Mutating a minibinder against a PadR family protein

The target was the bacterial Transcription regulator PadR N-terminal domain-containing protein.

Target sequence: MLSKDLTAASTRPLILSFLAKQESYGYDIIKNIQELSNNEIIWKDGTLYPVLKKLCESGLVESEWKTVDGRKRKYYRITKAGLETLESEKLQWQIVNDTLTNMWGNSICFN

Starting binder sequence: SNLMEELLKKRREDIAAKARELLGMKNELKRMRAQGVSENDPAFKKAEAEYLGGAIELIYMMAVQAKKEAQ

Predicted complex (target, then binder):
């Protein structure tokens, strides 16, 4: 299991990364992040939905009610501004990784 | 509340700008290596130290932002 601090720091870039691949709804996002992390990241509703709300308020994500197979669900999709933010957050995490690997005695990876 | 949201947004913008600056520095390190400059070359070491010093500063900015967002 990831530490709570690392989970909290990664929630925003994980949501944006998932939504950059496909629009989705809250339960599906939680399920997929749990599976991709091999059960190391298990979000509760109190973790996901406040962040989704802030992302929507900031214009990085949009929501829309959709009916799929007779069920109404609130779908989320990433905006152009959200994609730009995601690129910045990828860069931030790359910089953190460069710094840590250098401190551990490894060369910075130039990919 | 609107003021707090504006301050948090401004800090995120500052972090993003710093990250872009550091990307430029990282790209310079890439160019030096592509041109055959050794990792042990003093010019490379100086540029690397500047990049890493800025990266430590960015990590600090990110930590402060995360703490404020949790409030």
């Amino acid at each position: 299991m990831l530490s709570k601090d690392l989970t909290a720091a990664s929630t925003r870039p994980l949501i944006l990364s998932f939504l950059a691949k496909q629009e989705s709804y809250g339960y599906d996002i939680i399920k997929n992040i749990q599976e991709l992390s091999n059960n190391e990241i298990i979000w509760k509703d109190g973790t996901l939905y406040p962040v989704l709300k802030k992302l929507c308020e900031s214009g990085l994500v949009e929501s829309e009610w959709k009916t799929v197979d007779g069920r109404k669900r609130k779908y989320y999709r990433i905006t152009k501004a959200g994609l730009e933010t995601l690129e910045s957050e990828k860069l931030q995490w790359q910089i953190v990784n460069d710094t840590l690997t250098n401190m551990w005695g490894n060369s910075i990876c130039f990919n | 509340s609107n003021l707090m949201e504006e301050l948090l947004k401004k800090r995120r913008e500052d972090i993003a700008a710093k990250a872009r600056e550091l990307l430029g520095m990282k790209n310079e390190l890439k160019r030096m290596r592509a041109q055959g400059v050794s990792e042990n070359d003093p010019a490379f070491k100086k540029a690397e130290a500047e990049y890493l010093g800025g990266a430590i500063e960015l990590i600090y900015m990110m930590a402060v932002q995360a703490k404020k967002e949790a409030q």

All structures and effects on binding were computed, so they are presumably reasonable guesses and not measured results.

1. M62Q was predicted to bind worse than the starting design. It put a polar amide in place of a hydrophobic methionine in the binder's second helix. Neither design could be placed reliably on the target, so no contacts explained the difference. The starting design was kept.

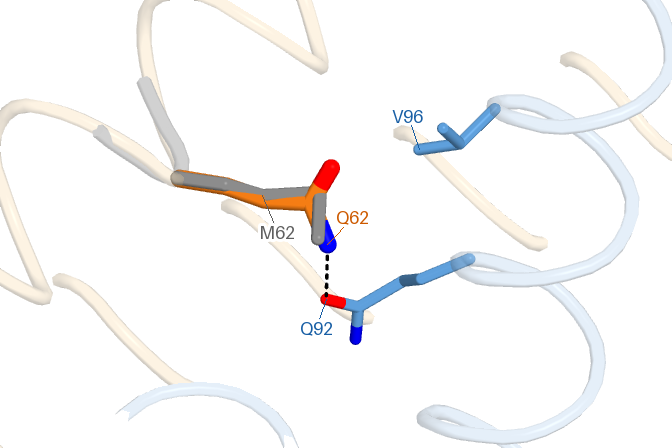
M62Q, with the old side chain in gray, the new one in orange and target Gln92 and Val96 in blue. Only one of the repeated predictions is pictured each time, with dashes for its possible hydrogen bonds; the description keeps to bonds found in a majority of the models.

2. L52R + A55R + E69L ranked lower than the starting design. The second helix gained two arginines and lost a glutamate, which made it considerably more positive. With no dependable pose before or after, the cause stayed unknown, and the mutant was dropped.

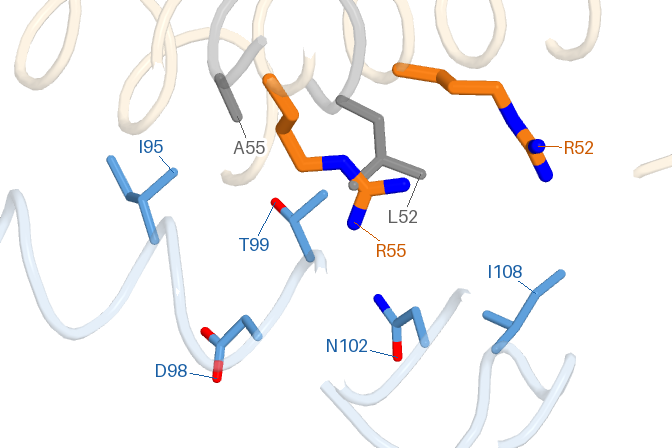
L52R and A55R with target Ile95, Asp98, Thr99, Asn102 and Ile108.

3. L29R + K30M left the ranking about the same. In effect, a hydrophobic side chain and a positive one traded places in the first helix. The binder still had no settled position on the target, and the starting design remained the best design so far.

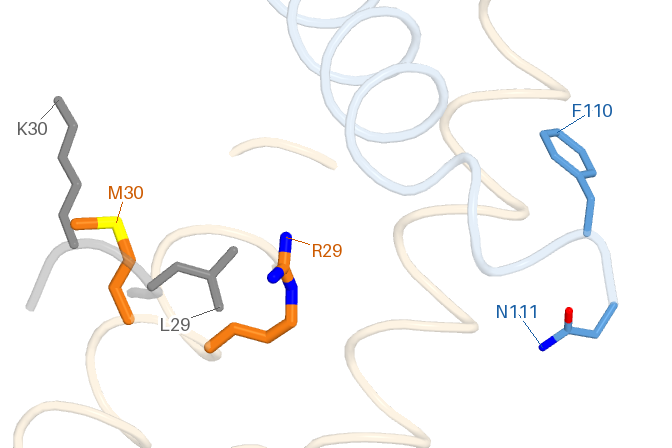
L29R and K30M with target Phe110 and Asn111.

4. For Y51N + L58Q, the predicted effect was negative. Two large, mostly hydrophobic side chains in the second helix became amides. This may have removed surface suited to burial, but both poses were too uncertain to tell. Neither mutation was kept.

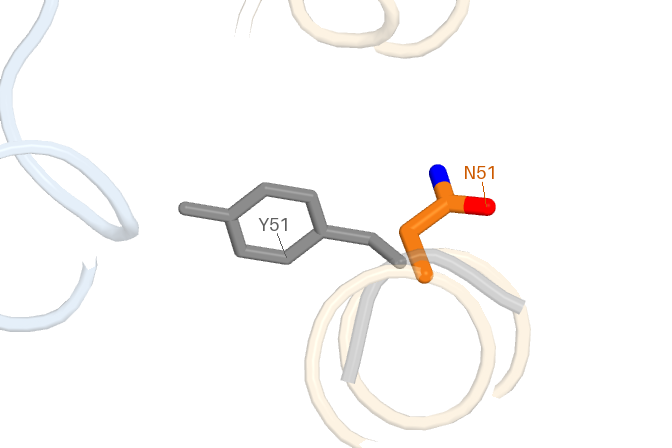
Y51N, with the old binder laid onto the new pose and no target residue near enough to draw.

5. L52W was predicted to bind better and became the best design so far. The binder now had a defined pose, with Trp52 in its second helix lying against target Asp98, Thr99, Asn102, Ile108 and Phe110. The broad indole ring probably bridged the target's helix and adjoining loop more fully than leucine could.

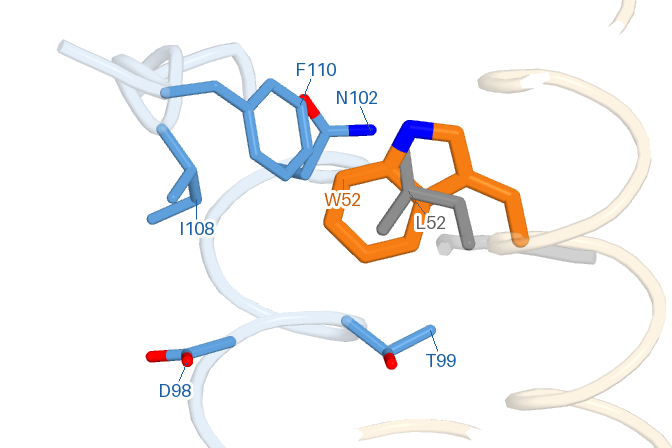
L52W with target Asp98, Thr99, Asn102, Ile108 and Phe110.

6. With R12L + K26R + L58F, the modelled interaction got much weaker than in mutant 5. Beforehand, binder Arg12 had lain against the like-charged target Arg12, and binder Leu58 against target Ile95. Binder Lys26, in the first helix, had formed a salt bridge with target Asp98 and touched Phe110. The discarded mutant had no reliable pose, so any relief of charge repulsion was apparently outweighed.

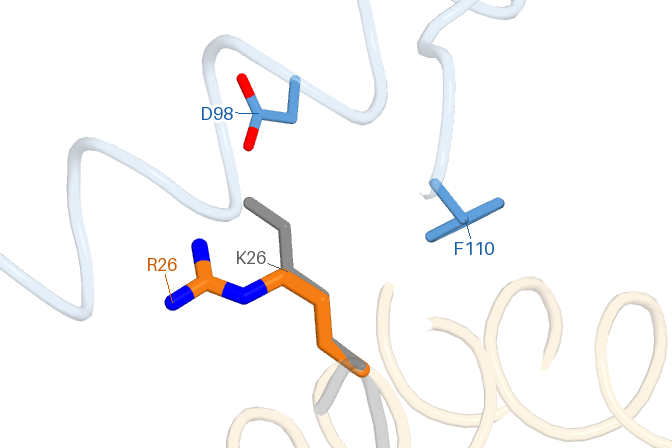
K26R laid onto the earlier design's pose, with target Asp98 and Phe110.

7. I15S + Q65N ranked higher than mutant 5, and both mutations were carried forward. In the first helix, Ile15 had simply rested on target Gln92, whereas Ser15 formed a hydrogen bond with it. Binder Ala19 and Leu58 also came into contact with Gln92. A small hydroxyl group plausibly suited this amide. Binder position 65 made no lasting contact in either form, though its contribution could not be separated.

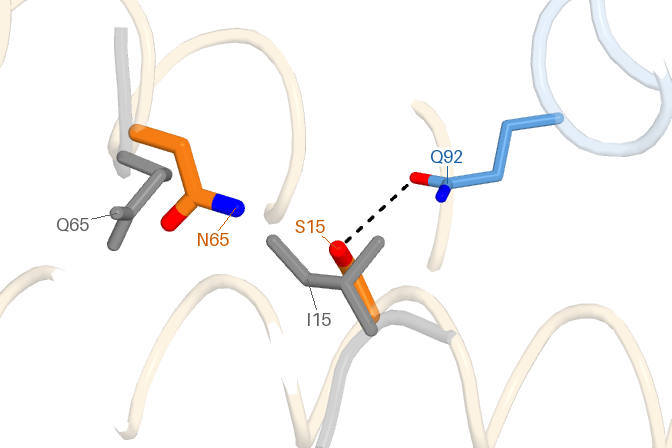
I15S and Q65N with target Gln92.

8. The E5L + K26E + L58I mutant was expected to be a much weaker binder than mutant 7 and was dropped. Its pose became uncertain. Binder Glu5 had only grazed target Lys54, while Leu58 had contacted target Gln92 and Ile95. The charge reversal was a likely suspect, since it replaced the lysine paired with target Asp98 by an acid, but it was not tested alone.

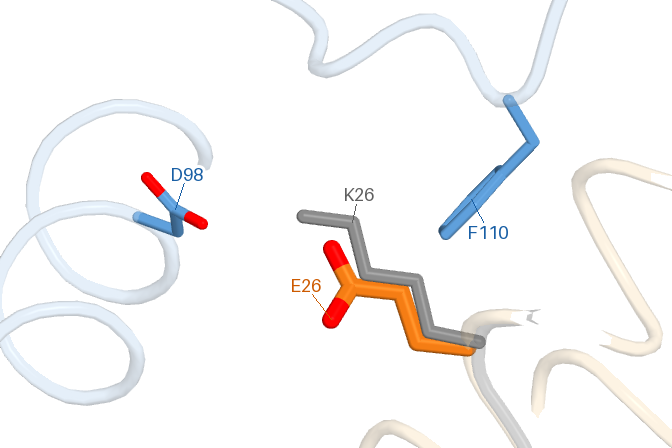
K26E laid onto the earlier design's pose, with target Asp98 and Phe110.

9. F44N + A66D had a strongly negative predicted effect, leaving mutant 7 in place. Toward opposite ends of the second helix, Phe44 had brushed target Phe110 and Ala66 had sat against target Ala9. The mutant lost its defined pose, perhaps because an amide and a carboxylate were poor partners for these nonpolar residues.

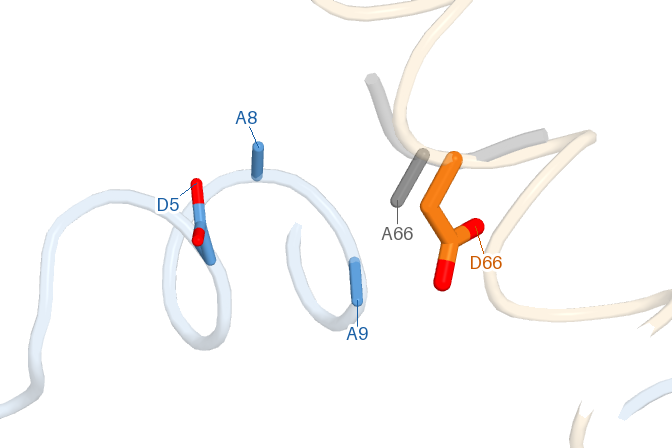
A66D with target Asp5, Ala8 and Ala9.

10. L23F + F44L + W52Y ranked far lower than mutant 7 and was discarded. Binder Phe23 kept leucine's contact with target Leu91. Tyr52 held target Thr99 and Asn102 but, unlike tryptophan, missed Ile108 and Phe110. Binder positions 26, 29, 30 and 44 also lost touch with Phe110. Releasing that ring probably mattered, although no single mutation could be blamed.

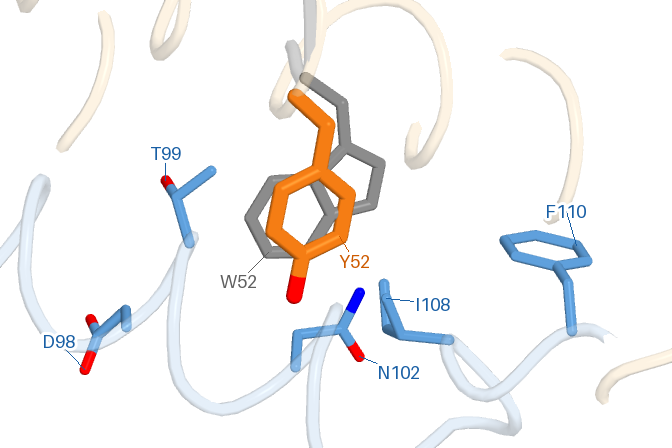
W52Y with target Asp98, Thr99, Asn102, Ile108 and Phe110.

11. S15I + W52E + A66M was predicted to bind far worse than mutant 7 and was not kept. No dependable pose remained. The binder gave up the serine bonded to target Gln92 and lengthened the side chain facing target Ala9. It also swapped the indole beside target Ile108 and Phe110 for a carboxylate, which would presumably be costly to bury there.

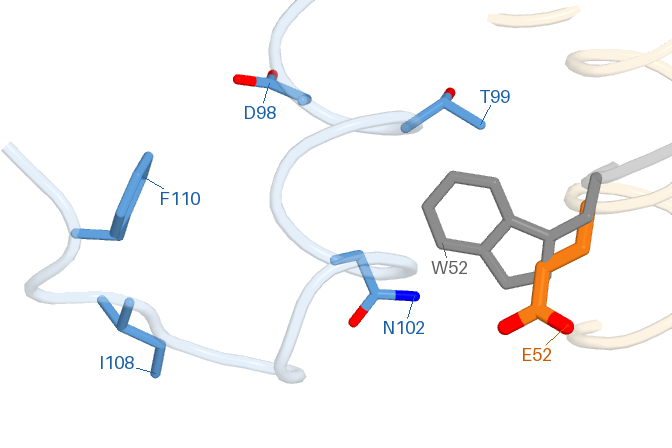
W52E with target Asp98, Thr99, Asn102, Ile108 and Phe110.

12. R12E + K30R made the modelled interaction much weaker, so mutant 7 remained the best design so far. Binder Glu12 turned a like-charge pairing with target Arg12 into a salt bridge, and binder Arg30 lay against target Phe110 just as lysine had. These contacts did not explain the result: an attractive charge pair was no guarantee of improvement.

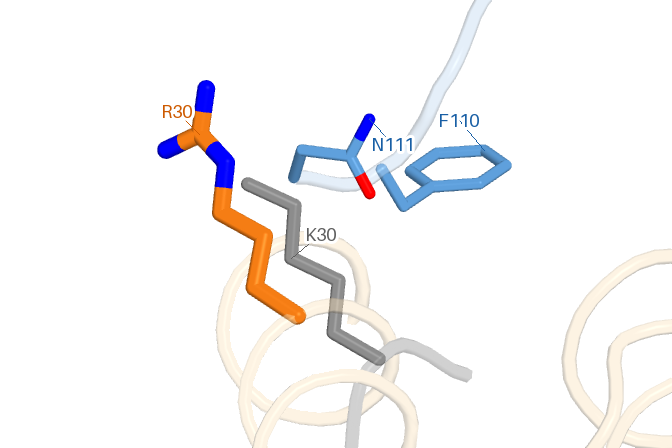
K30R with target Phe110 and Asn111.

13. The predicted effect of R11S + A66F was positive, and this mutant replaced mutant 7. Binder Phe66 kept alanine's contact with target Ala9 and also reached Trp93, while binder Ala55 parted from target Thr99. Binder position 11 had no persistent partner before or after. The added aromatic surface was a plausible source of the gain, but the two mutations were not separated.

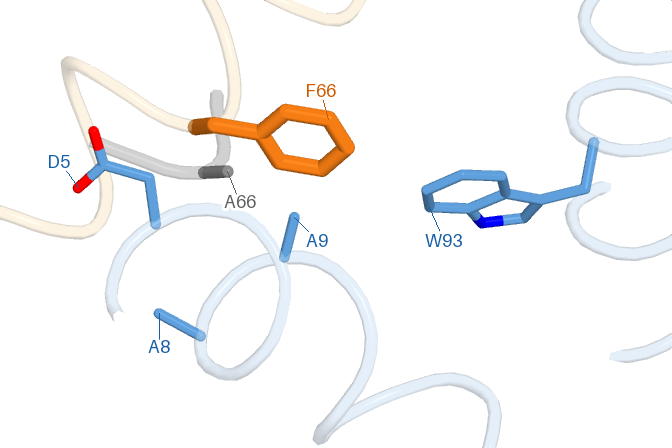
A66F with target Asp5, Ala8, Ala9 and Trp93.

14. A19N ranked far lower than mutant 13 and was rejected. Ala19, in the first helix, had nestled against target Leu91 and Gln92, and with asparagine the binder could no longer be placed reliably. This single change suggested a snug site, with room for a methyl group but little tolerance for a larger, polar amide.

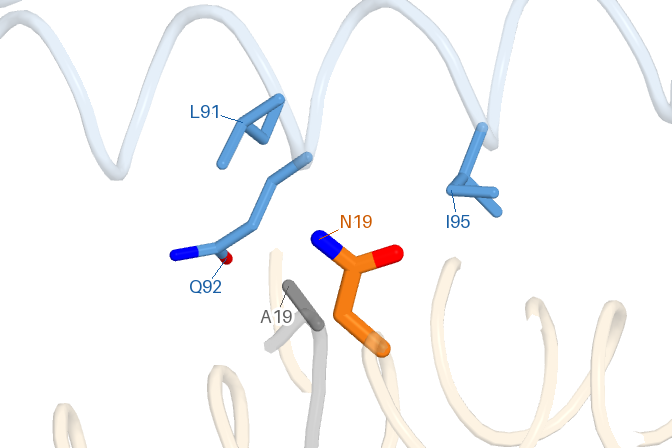
A19N with target Leu91, Gln92 and Ile95.

15. The E39V + W52Y + K68L mutant was expected to be a stronger binder than mutant 13, and all three mutations were kept. Binder Tyr52 gave up target Ile108 but retained Asp98, Thr99, Asn102 and Phe110, and its neighbor Tyr51 gained a hydrogen bond to Asp98. Binder Glu5 no longer sat near the like-charged target Glu57, and binder Ile59 left target Val96. Binder positions 39, in the loop, and 68, in the second helix, still lacked stable contacts. Since mutant 10 also carried W52Y, the accompanying mutations evidently mattered.

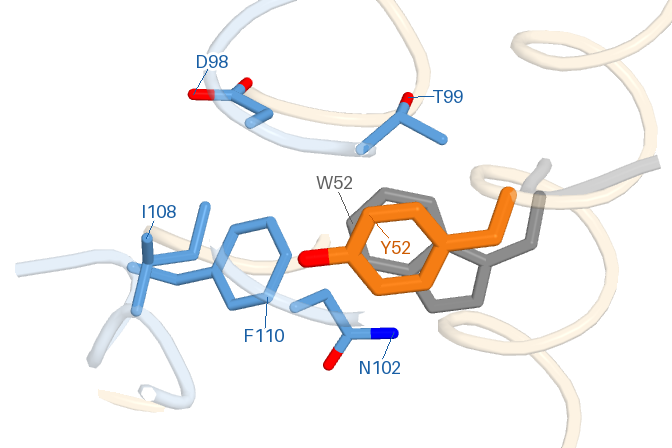
W52Y with target Asp98, Thr99, Asn102, Ile108 and Phe110.

16. F44W + F66A was predicted to bind much worse than mutant 15 and was dropped. Binder Ala66 still touched target Ala9, but Trp44 lost phenylalanine's contact with target Phe110. Binder Lys30 and Glu48 also left that ring, and the bond from Tyr51 to target Asp98 disappeared, although Ala55 regained target Thr99. Changing the bulk at both ends may have shifted the second helix.

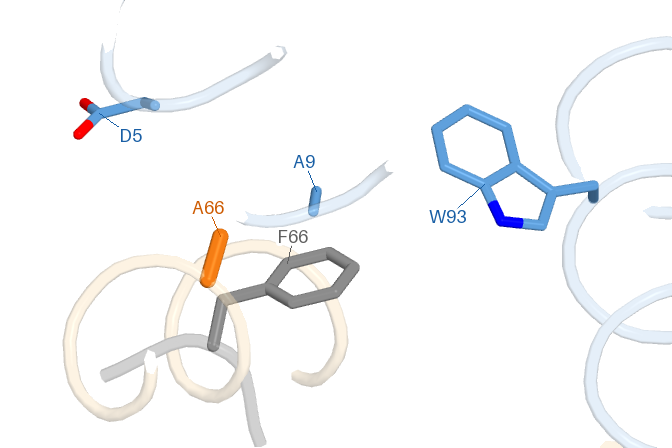
F66A with target Asp5, Ala9 and Trp93.

17. For A16L + E48R + I59M, the predicted effect was strongly negative, and mutant 15 stayed. Binder Leu16 pressed on target Ser88, Glu89 and Gln92, where alanine had hardly reached, and Met59 added target Val96 to Thr99. Binder Arg20 and Arg33 gained hydrogen bonds to target Ser88 and the Phe110 backbone, respectively. However, binder Arg48 only skimmed Phe110, where glutamate had packed, and Tyr51 lost its bond to target Asp98. Those losses may have outweighed the additions.

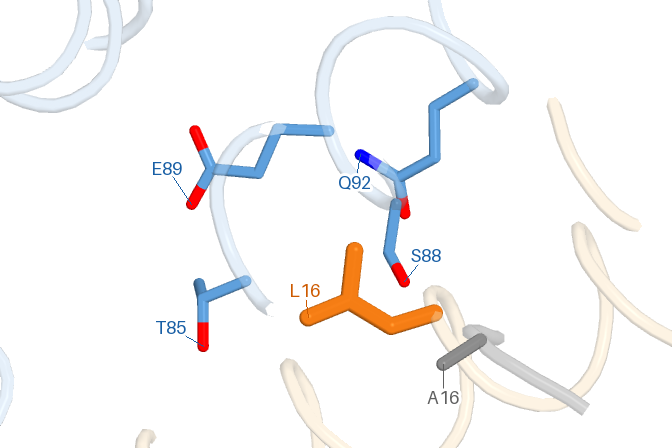
A16L with target Thr85, Ser88, Glu89 and Gln92.

18. S15F + F66M ranked far lower than mutant 15 and was discarded. The pose became undefined. Binder Phe15 could not reproduce serine's hydrogen bond with target Gln92 and may have crowded it, while a flexible methionine replaced the ring against target Ala9. Either change could have been responsible.

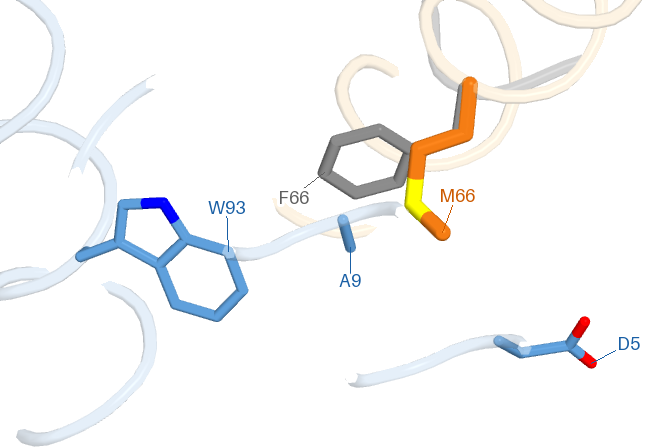
F66M laid onto the earlier design's pose, with target Asp5, Ala9 and Trp93.

19. With Y52D, the modelled interaction got much weaker than in mutant 15. Binder Asp52 kept none of tyrosine's contacts with target Asp98, Thr99, Asn102 and Phe110. Binder Lys26 also lost its salt bridge to Asp98, and both it and Leu29 left Phe110. A short acid probably could not cover this surface and may have been repelled by Asp98. The mutation was rejected.

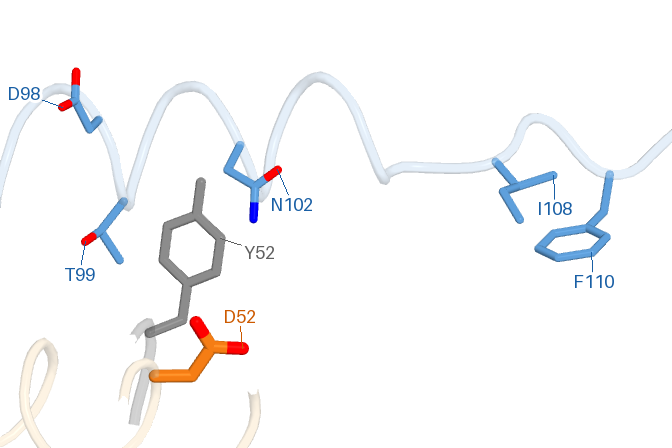
Y52D with target Asp98, Thr99, Asn102, Ile108 and Phe110.

The best design overall was mutant 15, which carried R11S + I15S + E39V + L52Y + Q65N + A66F + K68L. It ranked far higher than the start and had a confidently predicted interface.

Final sequence: SNLMEELLKKSREDSAAKARELLGMKNELKRMRAQGVSVNDPAFKKAEAEYYGGAIELIYMMAVNFKLEAQ

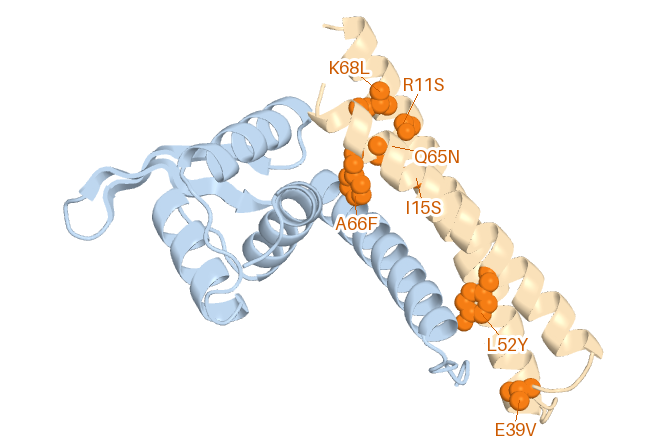
The final complex, with the target in pale blue, the binder in pale orange and side chains that differ from the start as orange spheres.

The predictions favored an aromatic residue at binder position 52, tryptophan or, in a suitable background, tyrosine, lying across target Asp98, Thr99, Asn102 and Phe110. In the best design, binder Lys26, Leu29, Lys30, Arg33, Phe44, Glu48 and Tyr51 also surrounded Phe110, while Lys26 and Tyr51 gave Asp98 a salt bridge and a hydrogen bond.

Along the target helix, the predictions favored small binder side chains, with serine at 15 for target Gln92 and alanine at 19 for target Leu91. Hydrophobic binder Leu22, Leu23, Leu58, Ile59 and Met62 covered the helix from Leu91 to Thr99, and Phe66 met target Ala9.

The clearest things to avoid, from single mutations, were aspartate at binder position 52, asparagine at 19 and, less severely, glutamine at 62. Combined mutations argued more tentatively against bulk at 15 or 16, against replacing Lys26, Phe44 or Phe66, and against adding contacts at the expense of those with target Asp98 and Phe110.